Mutational analysis of a minibinder against WtpC

The surface covered by the binder ran from an exposed strand and its neighboring loops to a largely hydrophobic patch of loop and helix, bordered by charged side chains. It belonged to WtpC, the molybdate/tungstate import ATP-binding protein from the TACK group. The binder, 92 residues long, laid its N-terminal tail along the strand and its helices across the patch.

Target sequence: MESDLMIAVKSLKKSFDNEPVVDEVSFSVRKGETLAIVGPNGAGKTTILRMIAGLIEPDQGVIEVRGRVSMVPQENLLLPWRSLRYNIGLGLKFSGMPEKERNFVVEEVADIMGIKEYLEMNPWKVSGGTARKAAIARALAIKPDVLLLDEPFTGLDIDSRKSLFLTLIKLKPRITMILVTHNMEEVNMLANRVLILTPRPARVSREILVESF

Starting binder sequence: MRRRRFRRDDRERTDRLIERALEALEEVLEEFDEGNGEGGSEENKKVARQFIKFAEFLVNMLAHNEERGKAALDEFIEDVRSGAVLKYLRRR

Here is the predicted structure of the unmutated complex.
Amino acid sequence: MESDLMIAVKSLKKSFDNEPVVDEVSFSVRKGETLAIVGPNGAGKTTILRMIAGLIEPDQGVIEVRGRVSMVPQENLLLPWRSLRYNIGLGLKFSGMPEKERNFVVEEVADIMGIKEYLEMNPWKVSGGTARKAAIARALAIKPDVLLLDEPFTGLDIDSRKSLFLTLIKLKPRITMILVTHNMEEVNMLANRVLILTPRPARVSREILVESF
Amino acid sequence: MRRRRFRRDDRERTDRLIERALEALEEVLEEFDEGNGEGGSEENKKVARQFIKFAEFLVNMLAHNEERGKAALDEFIEDVRSGAVLKYLRRR
């Protein structure tokens, strides 16, 4: 059981300026699992993801990880004067990977995300859905063991949301994921398990198993 | 499994790196306002906020390797200074 865990979060607490945001949150994520964390806006969902990603330190509690964790922020943060190819390959480039090897990896993740034909385009020339897939491809390019998704469906039109759902469903068996969102309906087909958070400060209110097809 | 490492030693350097990016951006935005001549203060604030987010993202993406994070931000600053950003702003 413990050898199957990819993320373990134990008694996590975080405050900013003495205002509590996360209060005694515990959970774990197993290899191949997609965990959704659901709660109202401002509940502390993004703060939990940032702590798991190593971007901010908890005030109390322990976070244990297996392997590499990569985070996709809610905003795409693609450099608009650079191609999608450049953006997707950023992490590889600055890790020292030579251009030919980097291009091979970028093309692989772009193919997985269904955006390979857009690689030479700048982000402002593609749909919001294609830009979101490029941001996810960027996070995948470094070959993480766990992918963290912060509100990945928010701001997309209905067709783009459907397309992203189909893409994430295909990705699901290949990677462990944590998805944070405020929308329970979009989670039911993607998540294996759901944690429901209280309003801020975040506490786990309920844990729900979701049957997958 | 191992305990999560956190970026705590880079905070002051991150702030200085972001300040360098903002200085380069101010030069570009002054040139853009010169060519535009209007309402640039609010548009410049939106662009500046977006650039801060880009800089923070680049640093965070490489947070556990200070030299690589610095290199990524230096290339970002060169994009700003070389005119690539100005060309983007003028052509959108």

All structures were computed, and the effect of each mutation was inferred from the predicted interface rather than measured. Each design was compared with the parent sequence, meaning the best one obtained up to that point.

The first design combined E56Q+F57Y+G69M+F76W, which on this prediction would make binding stronger. Tyr57 kept the packing of phenylalanine against the target's Pro73, Leu77 and Arg138, and added a hydrogen bond to the backbone of target Met71. Trp76 stayed on target Leu79, exchanged Trp81 for Leu90 and hydrogen-bonded to Tyr86. Gln56 only grazed the target, and Met69 made no lasting contact. Aromatic rings bearing a hydrogen-bond donor plausibly suited this mixed surface, although no mutation could be credited individually. The design became the parent sequence.

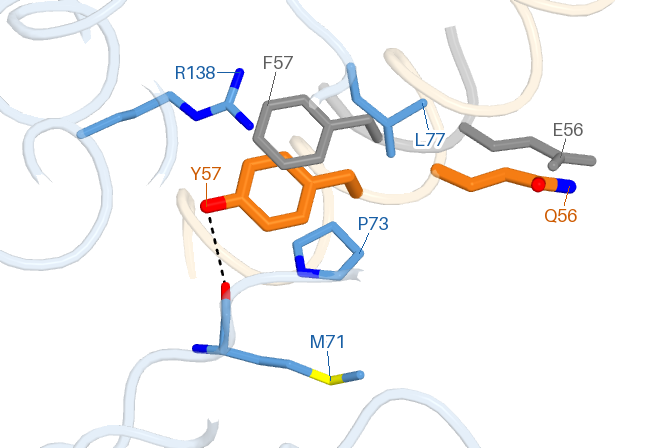
F57Y and E56Q with target Met71, Pro73, Leu77 and Arg138, showing old side chains in gray, new ones in orange and target residues in blue. Throughout, dashed lines are the polar contacts of just the one model drawn; the text goes by what most predictions agree on, which may be fewer bonds.

Taken on its own, A72M appeared to disfavor binding in the model. Both side chains rested on target Phe94 from helix 3, but with methionine present, binder Met61 lost the target's Leu90, Gly91 and Arg138. The extra bulk may have held the neighboring helix off the surface, and alanine was retained.

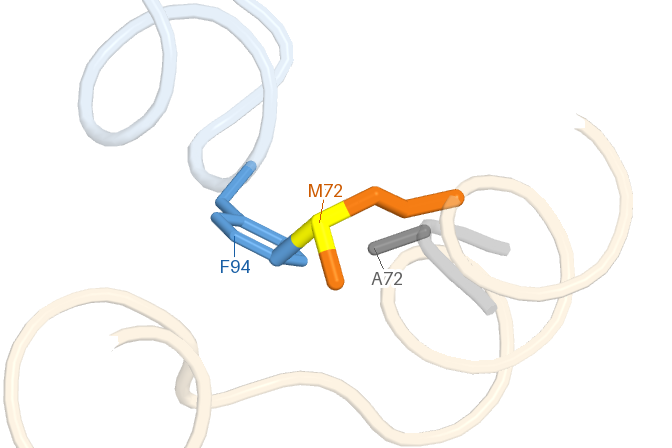
A72M beside target Phe94.

R3Y+R4K+Q56D+L62M was flagged as a possible loss of predicted affinity and was not kept. In the tail, Arg4 had hydrogen-bonded to the target backbone at Ile52, Ala53 and Ile63, whereas Lys4 merely brushed Val62. Tyr3 paired with target Val65 in a shifted pose, and binder Met1 lost part of its packing. Met62 gave up the contact of leucine with target Phe94, while position 56 remained marginal. A disturbed tail was one plausible cause.

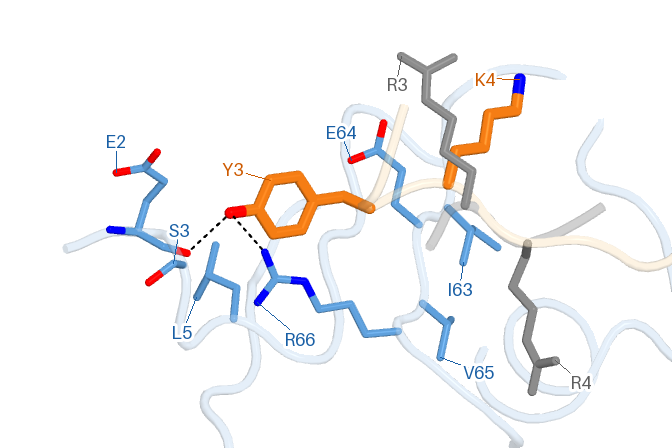
R4K and R3Y near target Ile63 to Arg66, with the old binder laid onto the new pose.

L58I would, on this prediction, strengthen binding, and it was carried forward. Leu58 in helix 2 had no persistent contact in the parent sequence, but isoleucine packed against target Leu90, which binder Met61 relinquished. Binder Gln50 also gained a hydrogen bond to target Glu75. Branching nearer the backbone may have fitted this hydrophobic spot better.

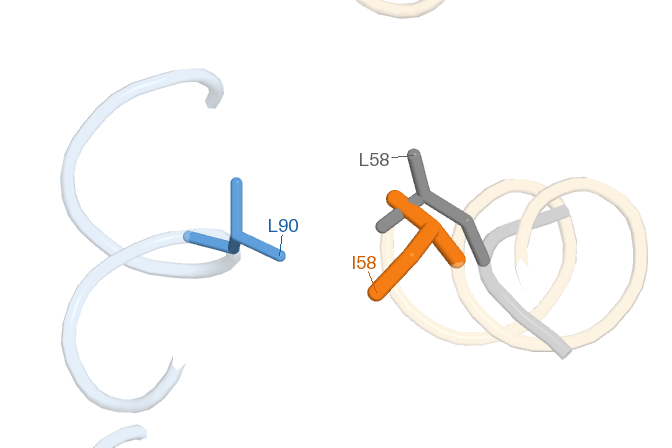
L58I beside target Leu90.

By itself, F51Y appeared to disfavor predicted binding strongly and was rejected. Phe51 in helix 2 had lain against target Leu79, whereas tyrosine lay against Trp81. The hydrogen bonds from binder Gln50 to target Glu75 and from binder Asn60 to the backbone of target Ala53 disappeared. The hydroxyl was perhaps hard to accommodate among nonpolar groups, unsettling the helix.

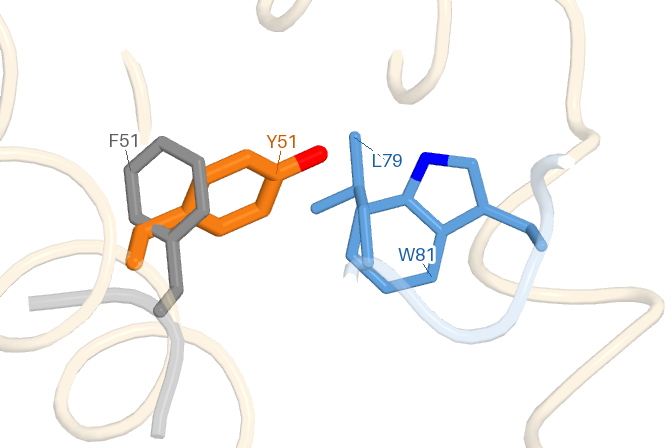
F51Y with target Leu79 and Trp81.

The binder mutation E75D registered as probably neutral for predicted affinity, leaving the parent sequence unchanged. From helix 3, aspartate reproduced the salt bridges to target Arg82 and Lys93, the hydrogen bond to Tyr86 and the packing on Phe94. The carboxylate seemed to matter more than its reach.

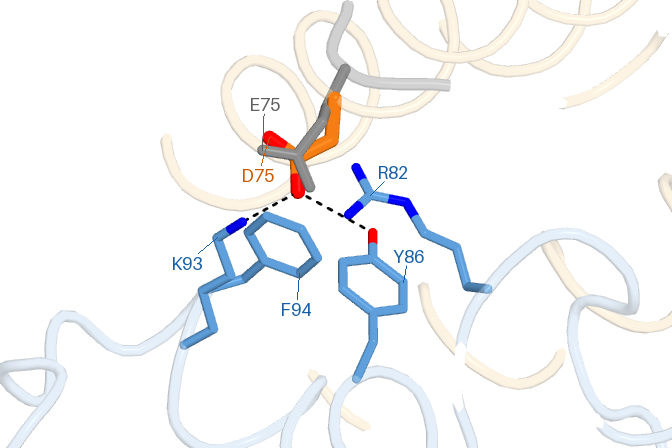
E75D among target Arg82, Tyr86, Lys93 and Phe94.

For R91A, the prediction was stronger binding, and the mutation entered the parent sequence. Arginine and alanine both touched target Trp124 from helix 4, so the contacts did not explain the gain.

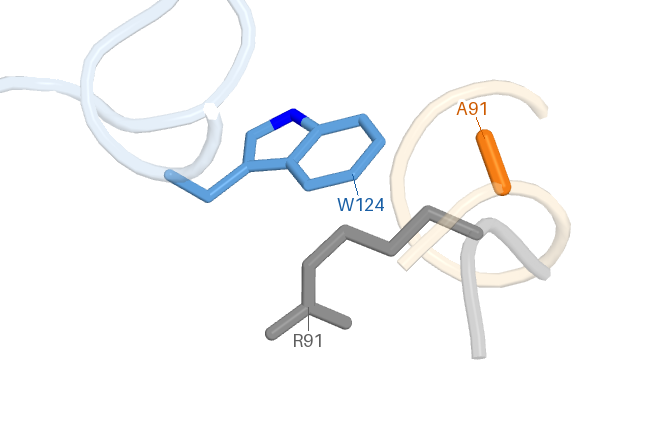
R91A beside target Trp124.

Taken together, R3W+L25M+Y57R+Y88Q appeared to disfavor binding strongly in the model and was discarded. Arg57 formed a salt bridge with target Glu75, but lost the hydrogen bond of tyrosine to Met71 and approached the like charge of target Arg50. Met25 left target Trp81, and Gln88 exchanged packing on target Pro80 for a hydrogen bond to Asn122. Trp3 moved onto target Glu64 to Arg66 as the pose shifted and binder Met1 lost contacts. The new polar bonds apparently did not compensate.

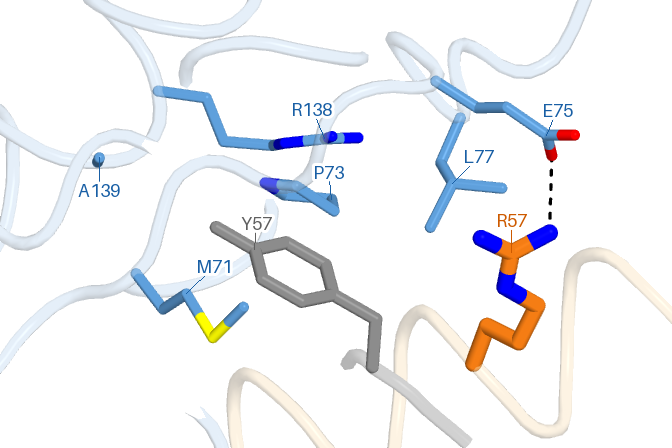
Y57R with target Met71, Pro73, Glu75, Leu77, Arg138 and Ala139.

D79W was flagged for a large predicted loss of affinity and was dropped. Asp79 in helix 3 had packed against and hydrogen-bonded to target Trp81 while forming a salt bridge with Arg82. With tryptophan, the model could not place the binder reliably. A bulky, neutral ring could presumably replace neither polar interaction.

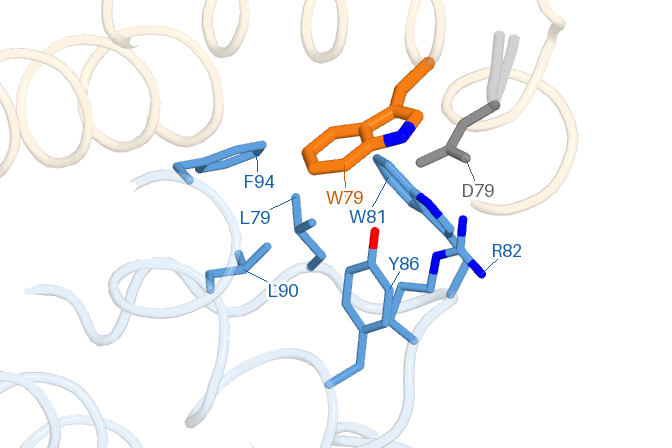
D79W near target Leu79, Trp81, Arg82 and Tyr86.

On this prediction, M1F+Q50K+D79E+R92K would make binding much weaker, so the parent sequence stood. Phe1 covered the same target residues as methionine, and Lys92 lost only a glancing contact with target Trp124. Lys50, however, gave up the hydrogen bond to target Glu75, and Glu79 kept the salt bridge to target Arg82 but no longer engaged Trp81. Position 79 might therefore have required the length of aspartate as well as its charge, though the effect was not isolated.

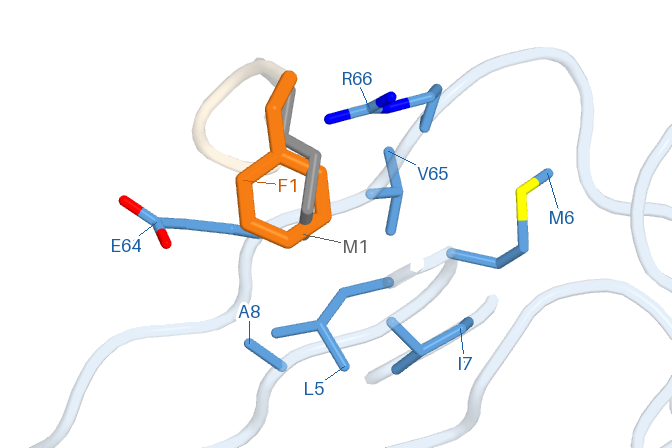
M1F against target Leu5 to Ala8 and Glu64 to Arg66.

Considered alone, F54A appeared highly unfavorable to modelled binding and was not adopted. From helix 2, Phe54 had spanned the target's Leu77, Leu79 and Leu90, but alanine reached only Leu77, and binder Phe51 also lost target Leu79. The ring probably filled the center of this leucine cluster.

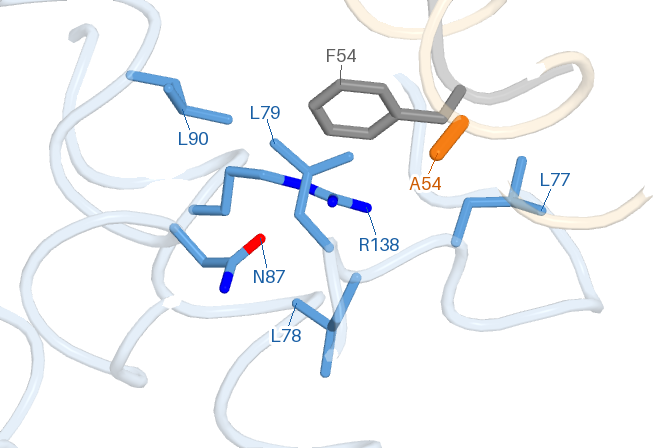
F54A facing target Leu77, Leu78, Leu79 and Leu90.

R7D emerged as likely to leave predicted affinity unchanged and was not carried forward. Neither side chain held a contact with the target from this tail position, consistent with tolerance of the charge reversal.

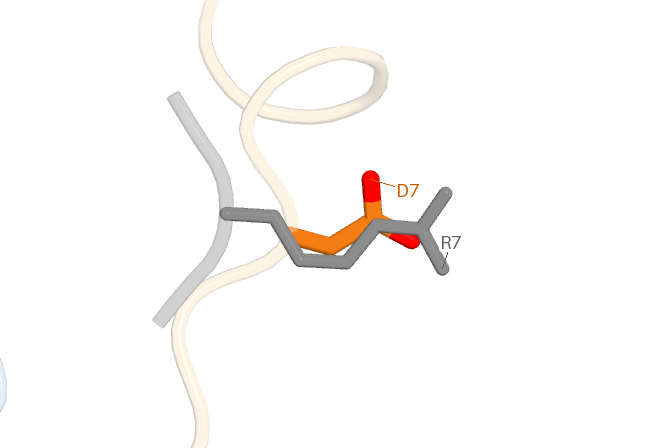
R7D, with no target residue close enough to be drawn.

N60V+R68K+E75R+A91N would, by the prediction, weaken binding greatly and was set aside. No reliable binding mode was obtained. In the parent sequence, Asn60 had bonded to the backbone of target Ala53, Arg68 had lain on target Phe94 and Ser95, and Ala91 had touched target Trp124. E75R put a positive charge where the binder had paired with target Arg82 and Lys93, making repulsion a likely but unproven contributor.

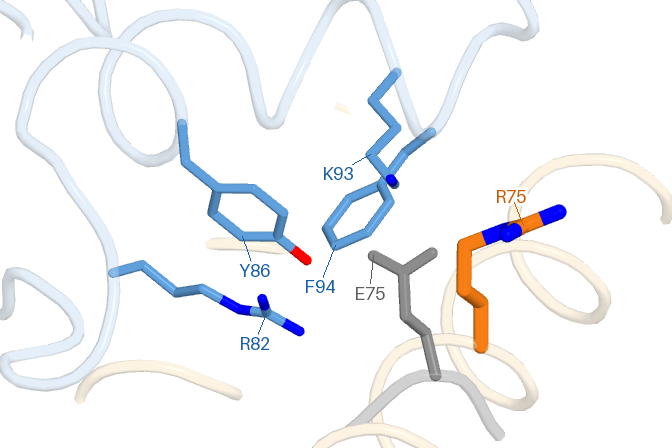
E75R with target Arg82, Tyr86, Lys93 and Phe94.

As a group, R2K+R8L+F54W+A84T appeared strongly unfavorable to computed binding and was rejected. Lys2 preserved the backbone pairing with target Val65, and Thr84 packed more fully on target Trp81. However, Leu8 lost the salt bridge to target Glu57, while Trp54 retained target Leu77 and Leu79 but missed Leu90. Alongside the alanine result, this suggested that shape mattered at position 54, beyond hydrophobic bulk.

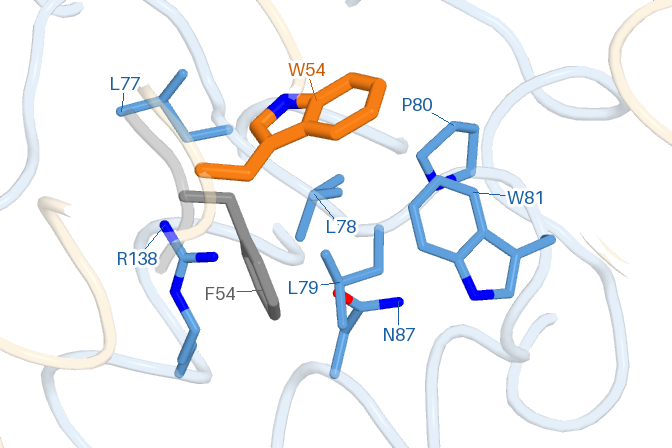
F54W near target Leu77 to Trp81.

R20K was marked as probably without effect on predicted affinity, and arginine was retained. This helix 1 position had no stable contact with the target in either form, and the charge was conserved.

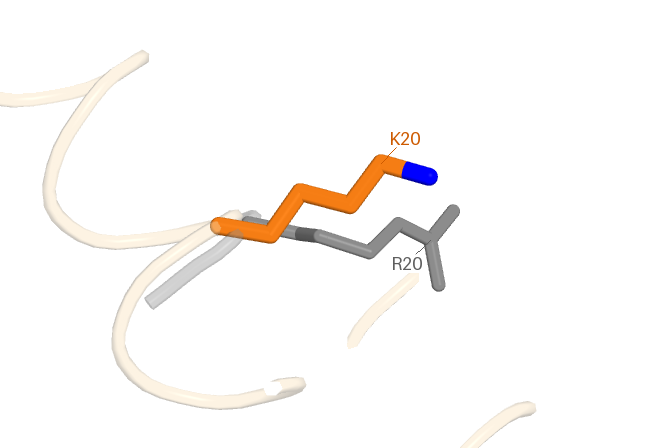
R20K, which had no target residue near enough to show.

On this prediction, D79G would make binding far weaker, and it was not kept. Glycine scarcely reached target Trp81 and offered neither the hydrogen bond to it nor the salt bridge to Arg82. It may also have loosened helix 3. Every replacement tried at this position thus forfeited the paired interactions of aspartate.

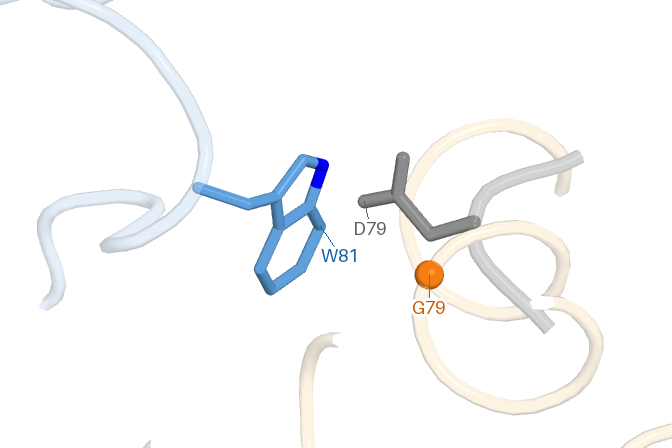
D79G beside target Trp81, with the old binder laid onto the new pose.

Taken as a set, M1G+R3Y+K53E+A71G appeared to disfavor predicted binding severely and was discarded. Gly1 lost all the packing of methionine, Tyr3 only skimmed target Val65, and binder Arg4 lost its bonds to the target backbone. Glu53 still touched target Leu77 but could not keep the salt bridge of lysine to target Glu75, and Gly71 left target Phe94. Both tail and helices were affected, so the cause could not be localized.

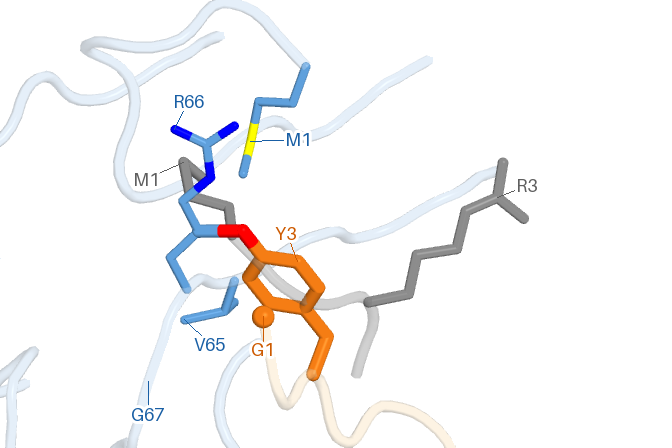
M1G and R3Y near target Val65, Arg66 and Gly67, with the old binder laid onto the new pose.

R11W+K53R+F54E+N60W was flagged for a large drop in predicted affinity and was not adopted. Position 11 remained peripheral, but Arg53 lost the target's Glu75 and Leu77, and Trp60 could not reproduce the hydrogen bond of asparagine to target Ala53. Glu54 reached only target Leu77, bringing a charge to the leucine cluster that was probably costly to bury.

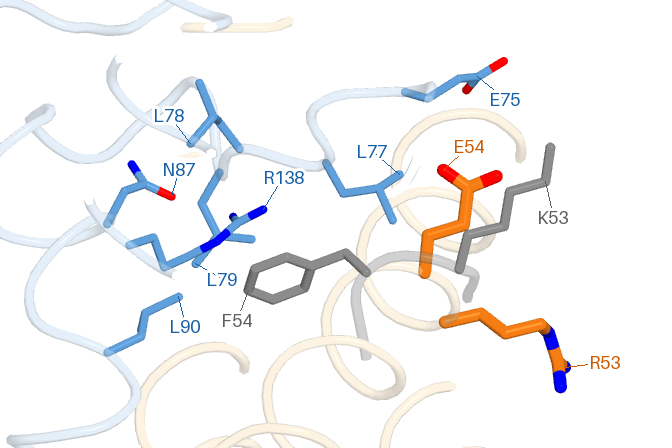
F54E and K53R with target Glu75, Leu77, Leu79 and Leu90.

The best design overall carried E56Q+F57Y+L58I+G69M+F76W+R91A. It was predicted to bind far better than the starting sequence, through a confidently modelled interface.

Final binder sequence: MRRRRFRRDDRERTDRLIERALEALEEVLEEFDEGNGEGGSEENKKVARQFIKFAQYIVNMLAHNEERMKAALDEWIEDVRSGAVLKYLRAR

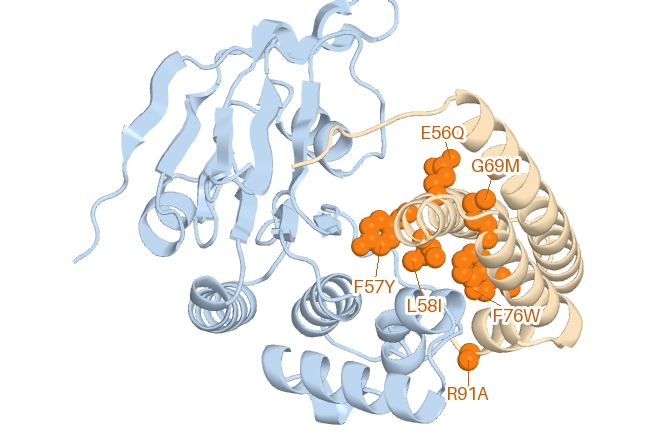
The final complex, with the target in pale blue, the binder in pale orange and side chains that differ from the start as orange spheres.

In sum, the predictions favored closely fitting nonpolar side chains over the target's Leu77, Leu79, Leu90 and Phe94, supplied by binder Phe51, Phe54, Ile58 and a small Ala72. At the polar margin, they favored aspartate at binder position 79, facing target Trp81 and Arg82, and accepted either acid at position 75, facing target Arg82 and Lys93. Alanine was preferred to arginine at position 91. Evidence from combined mutations, and hence less certain, supported the hydrogen-bonding aromatics Tyr57 and Trp76, Lys53 and Asn60 on helix 2, and a tail anchored by Met1 and Arg4. Binder positions 7 and 20 tolerated the changes tried. The predictions argued against a hydroxyl at position 51, added bulk at 72, replacement of Phe54 or Asp79 and, more tentatively, positive charge at 57 or 75.